Tuning a minibinder against a Toprim domain protein

The target sequence comes from a Toprim domain-containing protein of a Candidatus Aenigmatarchaeota archaeon: MVALRKRLGMVGEMLREIVAKLNDEDLIVVEGRRDIEALRSLGVTTNIKTLGSLKDVDIWELHGKHVVILTDFDEKGEKLYEKLRREFELSGAKVVESKRRAVEVLLALKKTKEVETLKSLAKELRWMK

Our starting minibinder has 92 residues: EEEDEASEELLDSLEELEEEFARQLEALMERAEEGPPDESFIRFVSMLERRVEGVLDFFRRFLLVSDERGRELYNRFSELLERVRRFLREIQ

A model of the two together, with the target as the first chain:
């Protein structure tokens, strides 16, 4: 019990720090709406777009903007990340990979690669009250 | 004080990640022996480098290196990073 509480407390601190860092960004890109719900449940307030809603973004408005791309961390999601990163950087956006990698490590602690599973982690942290 | 102690489950998960990244590197090295690497291959290896760097940043940020097991695992990720960087130099 003590070791579990210590682990959950550390994970809670990591999560709060990652949320704060994500809230410093101009845009977050995710694969789908469940990922938006997961990030919002953690307190992320930043503008979030899905892949399907990127058509509504004037790519030239991204010049100088800070963007985090949070596609899933499986092989498909990493390839999609690299494609989007290149497209965004060509348009003058500043893609912040370090924050994507911080999320990857957090998800690895739960042995998962899907961004939407962050919702489960938020529920676990509420159990510690 | 007690903050230097990392949970065994946390370090177990990071050890599994190290093993996964190491397996990915081995698979990439095998693919490079089968034919000349193209630009997309090199970018994928570069991405693995950045993923390993992300884990090392995590260790330093949360002071996991003050524990003996944490320090040993940090060293394993550091050695893996060196292997990835060496491989990148060979294929570029």
């Amino acid at each position: 019990m003590v070791a579990l509480r210590k682990r959950l407390g550390m994970v809670g601190e990591m999560l709060r720090e990652i949320v704060a860092k994500l809230n410093d960004e101009d845009l977050i890109v995710v694969e789908g709406r469940r990922d938006i719900e997961a990030l919002r449940s953690l307190g992320v307030t930043t503008n979030i777009k899905t892949l399907g809603s990127l058509k509504d973004v004037d790519i030239w408005e991204l010049h100088g903007k800070h963007v985090v791309i949070l596609t899933d961390f499986d092989e498909k999601g990493e390839k999609l990340y690299e494609k989007l990163r290149r497209e965004f950087e060509l348009s003058g956006a500043k893609v912040v990979e370090s924050k994507r990698r911080a999320v990857e490590v957090l998800l690895a602690l739960k042995k998962t690669k899907e961004v939407e599973t962050l919702k489960s982690l938020a529920k676990e942290l509420r159990w510690m009250k | 004080e007690e903050e230097d102690e990392a949970s065994e489950e946390l370090l177990d998960s990071l050890e599994e990640l190290e093993e996964e990244f190491a397996r990915q590197l081995e698979a990439l090295m095998e693919r490079a022996e089968e034919g000349p690497p193209d630009e997309s291959f090199i970018r994928f290896v570069s991405m693995l480098e950045r993923r390993v760097e992300g884990v090392l940043d995590f260790f330093r940020r949360f002071l996991l290196v003050s524990d003996e097991r944490g320090r040993e695992l940090y060293n394993r990720f550091s050695e893996l990073l060196e292997r990835v960087r060496r491989f990148l130099r060979e294929i570029q």

Two binder helices cover the site. The first lies against target A108 and L109 and pairs glutamates with target K111 and K113. The second runs from the target's acidic E78, E82, E97 and E104, across its hydrophobic V105 and M14, to its E17. Every structure and effect here comes from computer prediction, with nothing measured. Each trial changes the parent sequence, meaning the best binder so far.

Binder R50, in the second helix, forms salt bridges with target E82 and E97. Does R50G favour or disfavour binding? It is predicted to disfavour it strongly. Glycine loses both bridges and only grazes target E97 and R101. The missing charge probably matters, and glycine may also loosen the helix.

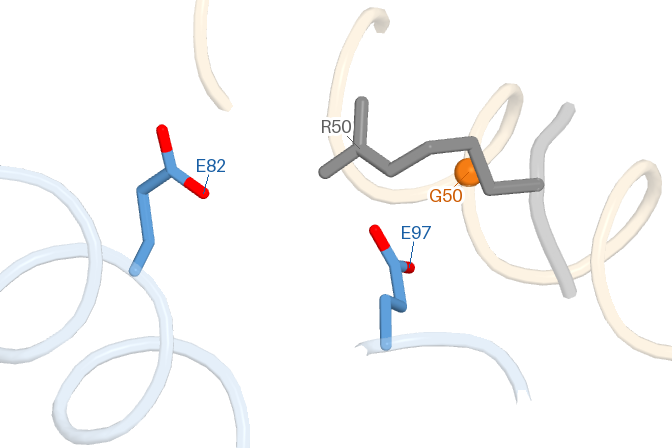
R50G near target E82 and E97, with the old side chain gray, the new orange and target residues blue. Throughout, dashed lines are the polar contacts of just the one model drawn; the text goes by what most predictions agree on, which may be fewer bonds.

Further along that helix, binder R61 rests against target E17 and pairs with its charge. Is R61H good or bad for binding? Neither, by prediction, so the parent sequence stays. Histidine still touches target E17 and offers a hydrogen bond, which may partly replace the salt bridge.

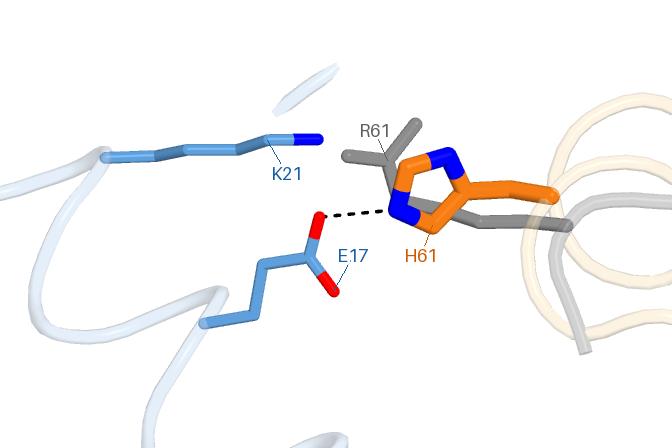
R61H beside target E17 and K21.

Is R61N, replacing that same partner of target E17, likely to strengthen binding? No, it is predicted to weaken it. Asparagine finds no lasting contact, the binder shifts, and its first helix loses contacts with target L109. The side chain is perhaps too short to hold this end in place.

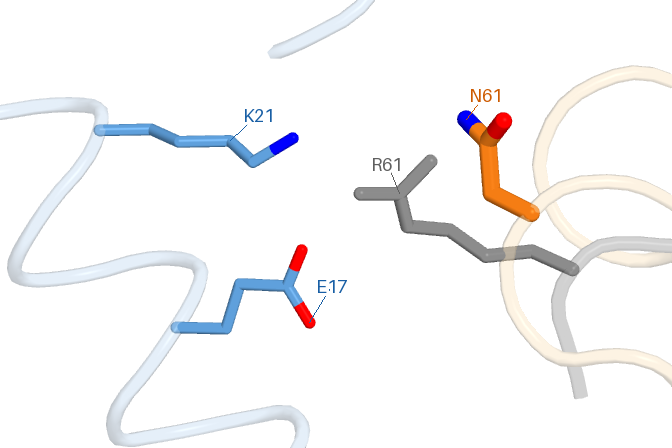
R61N beside target E17 and K21.

Binder A6, early in the first helix, makes no consistent target contact. Would ordering A6E give us a better binder? Yes, the prediction is a better one, and it becomes the parent sequence. Glutamate hydrogen bonds to the backbone of target M10, plausibly adding an anchor that alanine's methyl group cannot supply.

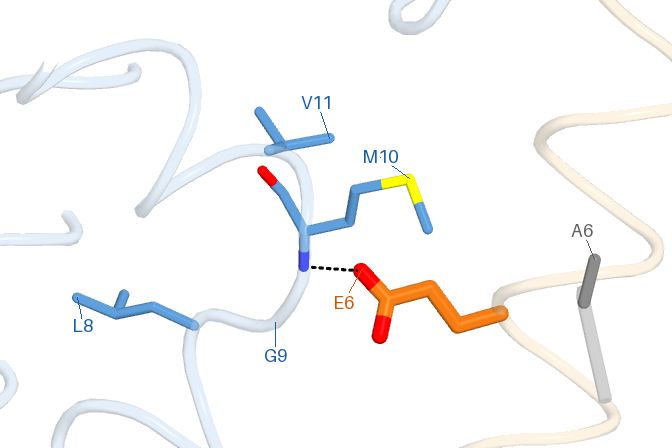
A6E near target G9, M10 and V11, with the old binder laid onto the new pose.

Binder M47, in the second helix, now leans on target Y81. Imagine changing only this residue, with M47R: how would affinity compare? It is predicted to be far lower. Arginine bridges to target E75 and touches target E78, but the bridge from binder E20 to target K113 disappears. Another positive charge among binder R43, R50 and R51 may disturb the fit.

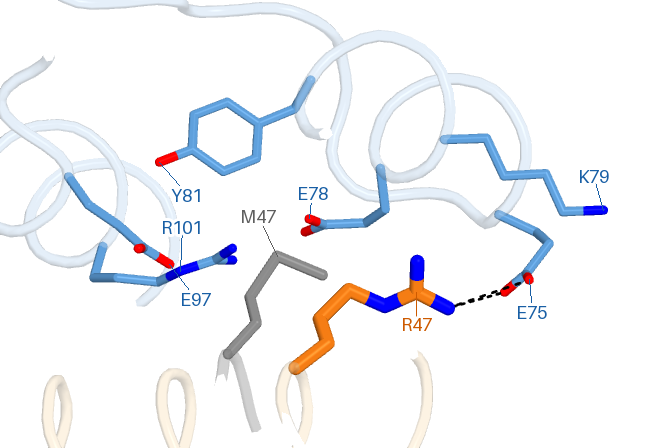
M47R among target E75, E78 and Y81.

One turn earlier, binder R43 lies against target R86, a like charge. Does R43M favour or disfavour binding? The prediction is unfavourable. Methionine meets target K79 and E82, but the binder moves, losing a hydrogen bond to target L109 and the bridge to target K113. Those losses may outweigh any relief from repulsion.

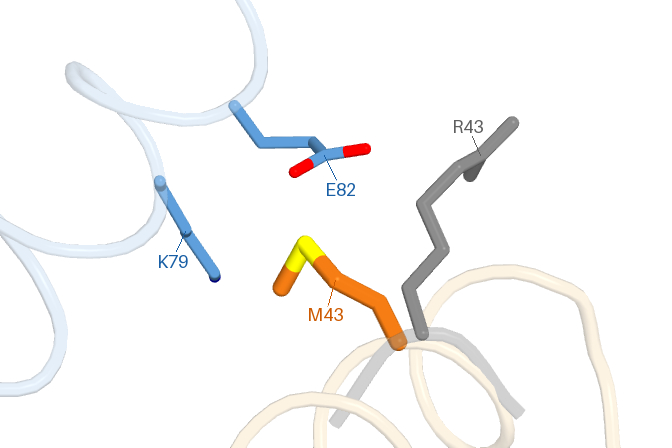
R43M near target K79 and E82, with the old binder laid onto the new pose.

Return to binder R61 and its bridge to target E17. Is R61I good or bad for binding? Bad, as modelled. Isoleucine holds no regular contact, and the first helix loses contacts with target A108 and L109. A short, branched hydrocarbon presumably has little to offer the glutamate.

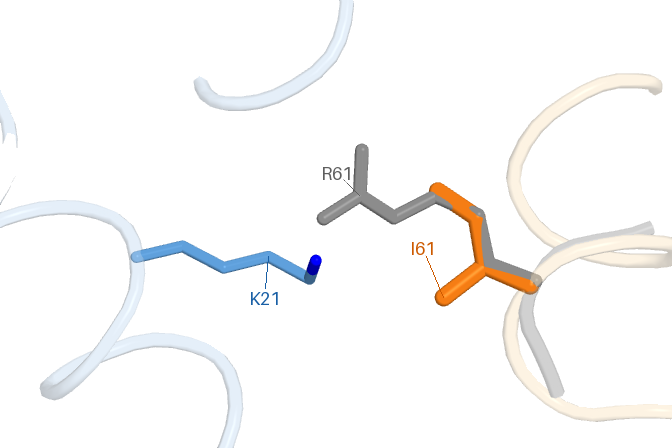
R61I near target K21, with the old binder laid onto the new pose.

Binder R51, in the second helix, bridges target E78 and E104 while lying against target R101. Is R51A likely to strengthen binding? No, predicted binding is much weaker. The binder cannot be placed reliably, so we have no new contacts to read. Alanine can make neither bridge, which suggests that those bridges help locate the binder.

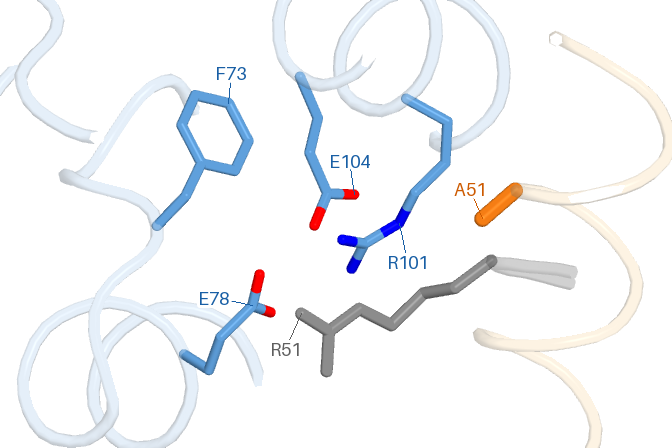
R51A with target F73, E78, R101 and E104.

Binder F58, also in the second helix, nestles against target M14, V105 and L109. Would ordering F58L give us a better binder? No, we expect a much worse one. Leucine retains target M14 and V105 but misses L109. Although still hydrophobic, it probably covers this patch less fully than the broad ring.

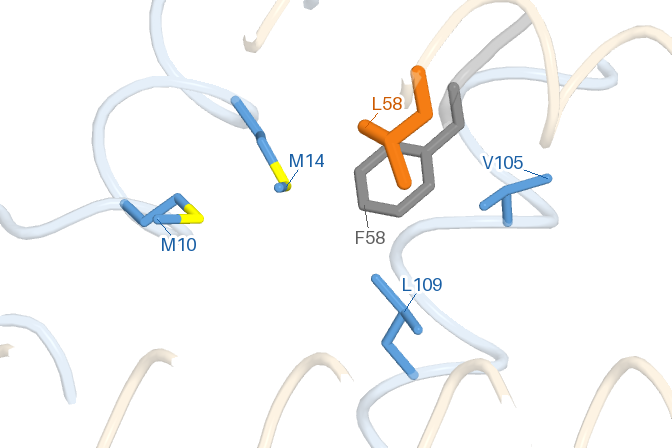
F58L among target M10, M14, V105 and L109.

Imagine R51E alone, reversing the binder charge that pairs with target E78 and E104. How would affinity compare? The computed affinity is far lower. Glutamate touches target E104 but puts negative charge near both acids, so attraction likely turns into repulsion.

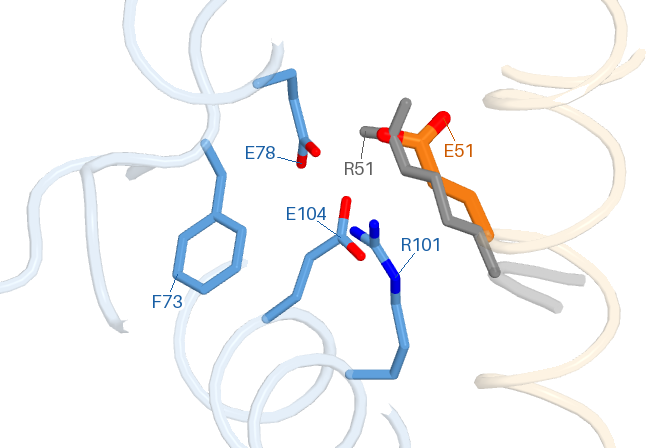
R51E with target F73, E78, R101 and E104.

Near the end of the second helix, binder F62 contacts target M10 and M14. Does F62Y favour or disfavour binding? It favours predicted binding, and joins A6E in the parent sequence. Tyrosine gives up target M10, keeps M14 and hydrogen bonds to E17. A ring with a polar tip seems suited to this border between oily and charged surface.

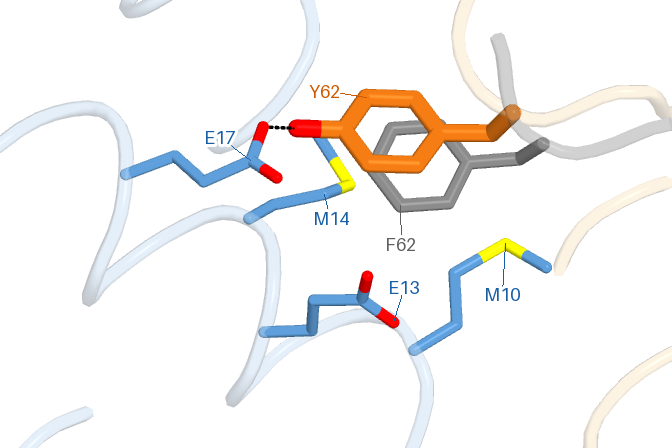
F62Y among target M10, E13, M14 and E17.

In this parent sequence, binder M47 rests on target E78. Good or bad for binding: M47S? Bad, according to the prediction. Serine instead touches target E82 and hydrogen bonds to it. That bond apparently fails to repay the packing lost with methionine's long side chain.

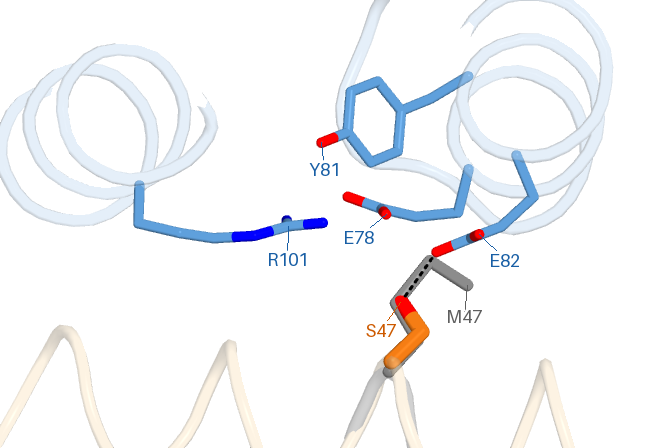
M47S near target E78, Y81, E82 and R101.

Binder R51 both presses against and forms salt bridges with target E78 and E104. Is R51M likely to strengthen binding? No, it is expected to weaken it greatly, and no trustworthy arrangement of the complex emerges. Methionine offers much of arginine's length, so the charged tip appears to be what this position needs.

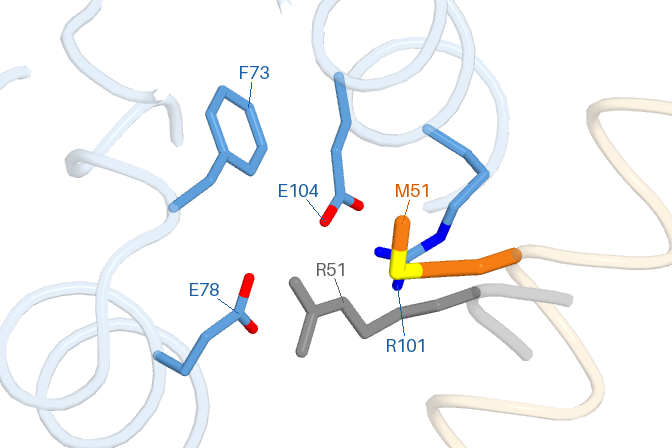
R51M with target F73, E78, R101 and E104.

Binder E2, at the start of the first helix, has no regular partner on the target. Would ordering E2Y give us a better binder? No, a predicted equivalent, and we do not keep it. Tyrosine finds no partner either, which may explain the indifference, although binder S7 gains a hydrogen bond to target R7.

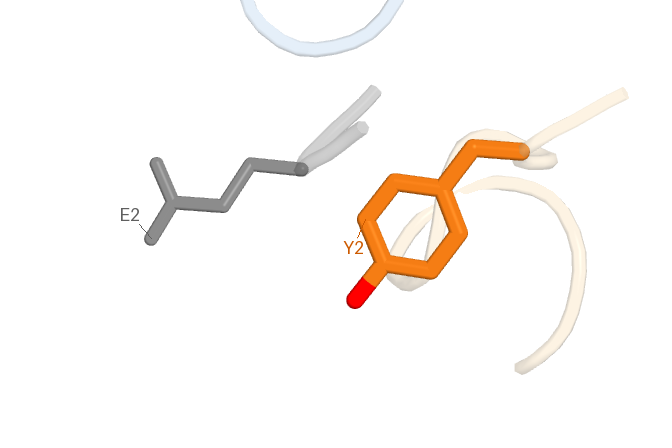
E2Y with the old binder laid onto the new pose and no target residue near enough to draw.

Binder Y62 touches target M14 and hydrogen bonds to target E17. If Y62W is the only substitution, how does affinity compare? Predicted affinity is higher, and W62 enters the parent sequence. Tryptophan drops the hydrogen bond but spreads over target E13, M14 and E17. Its wider surface probably more than compensates.

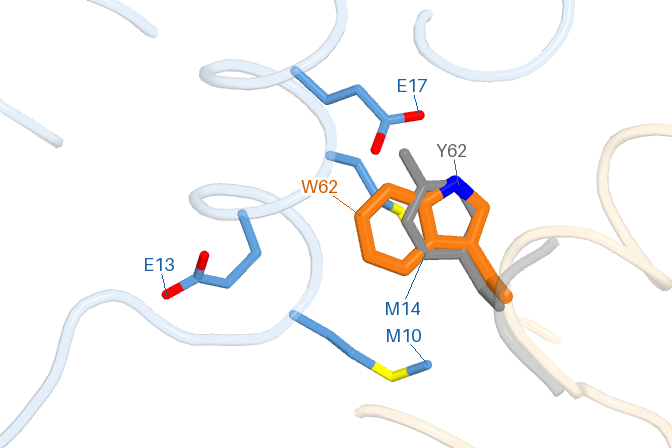
Y62W among target M10, E13, M14 and E17.

Binder F58 still spans target M14, V105 and L109. Does F58M favour or disfavour binding? It disfavours binding, as computed. Like leucine, methionine keeps target M14 and V105 and loses L109, again suggesting that the patch suits an aromatic ring.

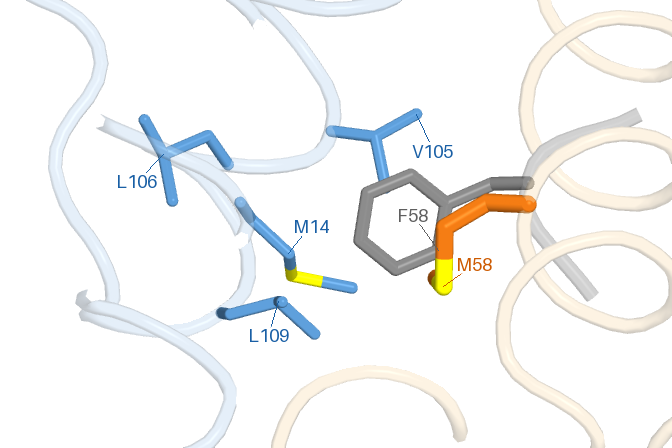
F58M among target M14, V105, L106 and L109.

Binder R61, now beside W62, retains its bridge to target E17. Is R61Y good or bad for binding? Very bad, in the prediction. Tyrosine touches and hydrogen bonds to target E17, while binder W62 loses its contact there. Histidine makes the same contacts without penalty in an earlier parent sequence, so they cannot alone explain this; perhaps the two large rings compete for room.

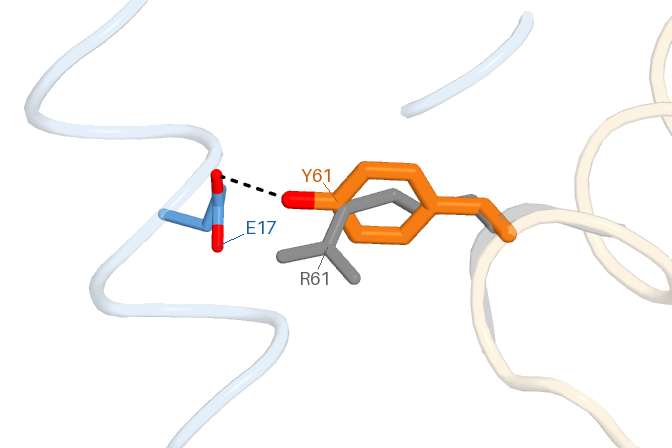
R61Y beside target E17.

With W62 in place, binder M47 sits against target E78. Is M47R likely to strengthen binding in this setting? No, modelled binding again falls sharply. The new arginine bridges to target E78, but binder R51 loses its own bridge and packing there. The newcomer seems to take a partner from a better-placed neighbour.

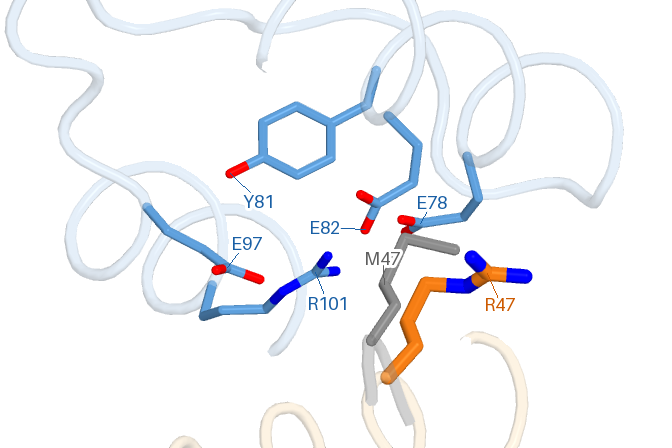
M47R near target E78, Y81 and E82.

The best design overall carries A6E+F62W, with a confidently modelled interface and far better predicted binding than the start: EEEDEESEELLDSLEELEEEFARQLEALMERAEEGPPDESFIRFVSMLERRVEGVLDFFRRWLLVSDERGRELYNRFSELLERVRRFLREIQ

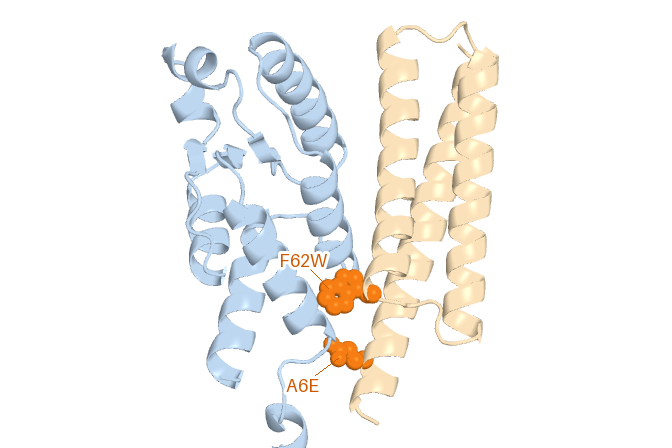
The final complex, target pale blue and binder pale orange, with side chains that differ from the start as orange spheres.

What, then, does this target want? On the binder's first helix, the predictions favour glutamate at position 6, which in the final complex hydrogen bonds to the backbone of target M10 and V11. Binder L10, S13, L14 and L17 cover target A108 and L109, and binder E16 and E20 meet the target's lysines, though no trial tests these.

On the second helix, the predictions favour arginines at 50 and 51 for the target's acidic cluster, phenylalanine at 58 for its hydrophobic patch, and a large aromatic at 62, with tryptophan the best of those tried. They also favour keeping binder R43, M47 and R61, with histidine tolerated at 61 in the starting design. They count against removing or reversing the central positive charges, trading the ring at 58 for leucine or methionine, placing arginine or serine at 47, and putting asparagine, isoleucine or tyrosine at 61. A new hydrogen bond or salt bridge appears worthwhile only when it gains more than it displaces.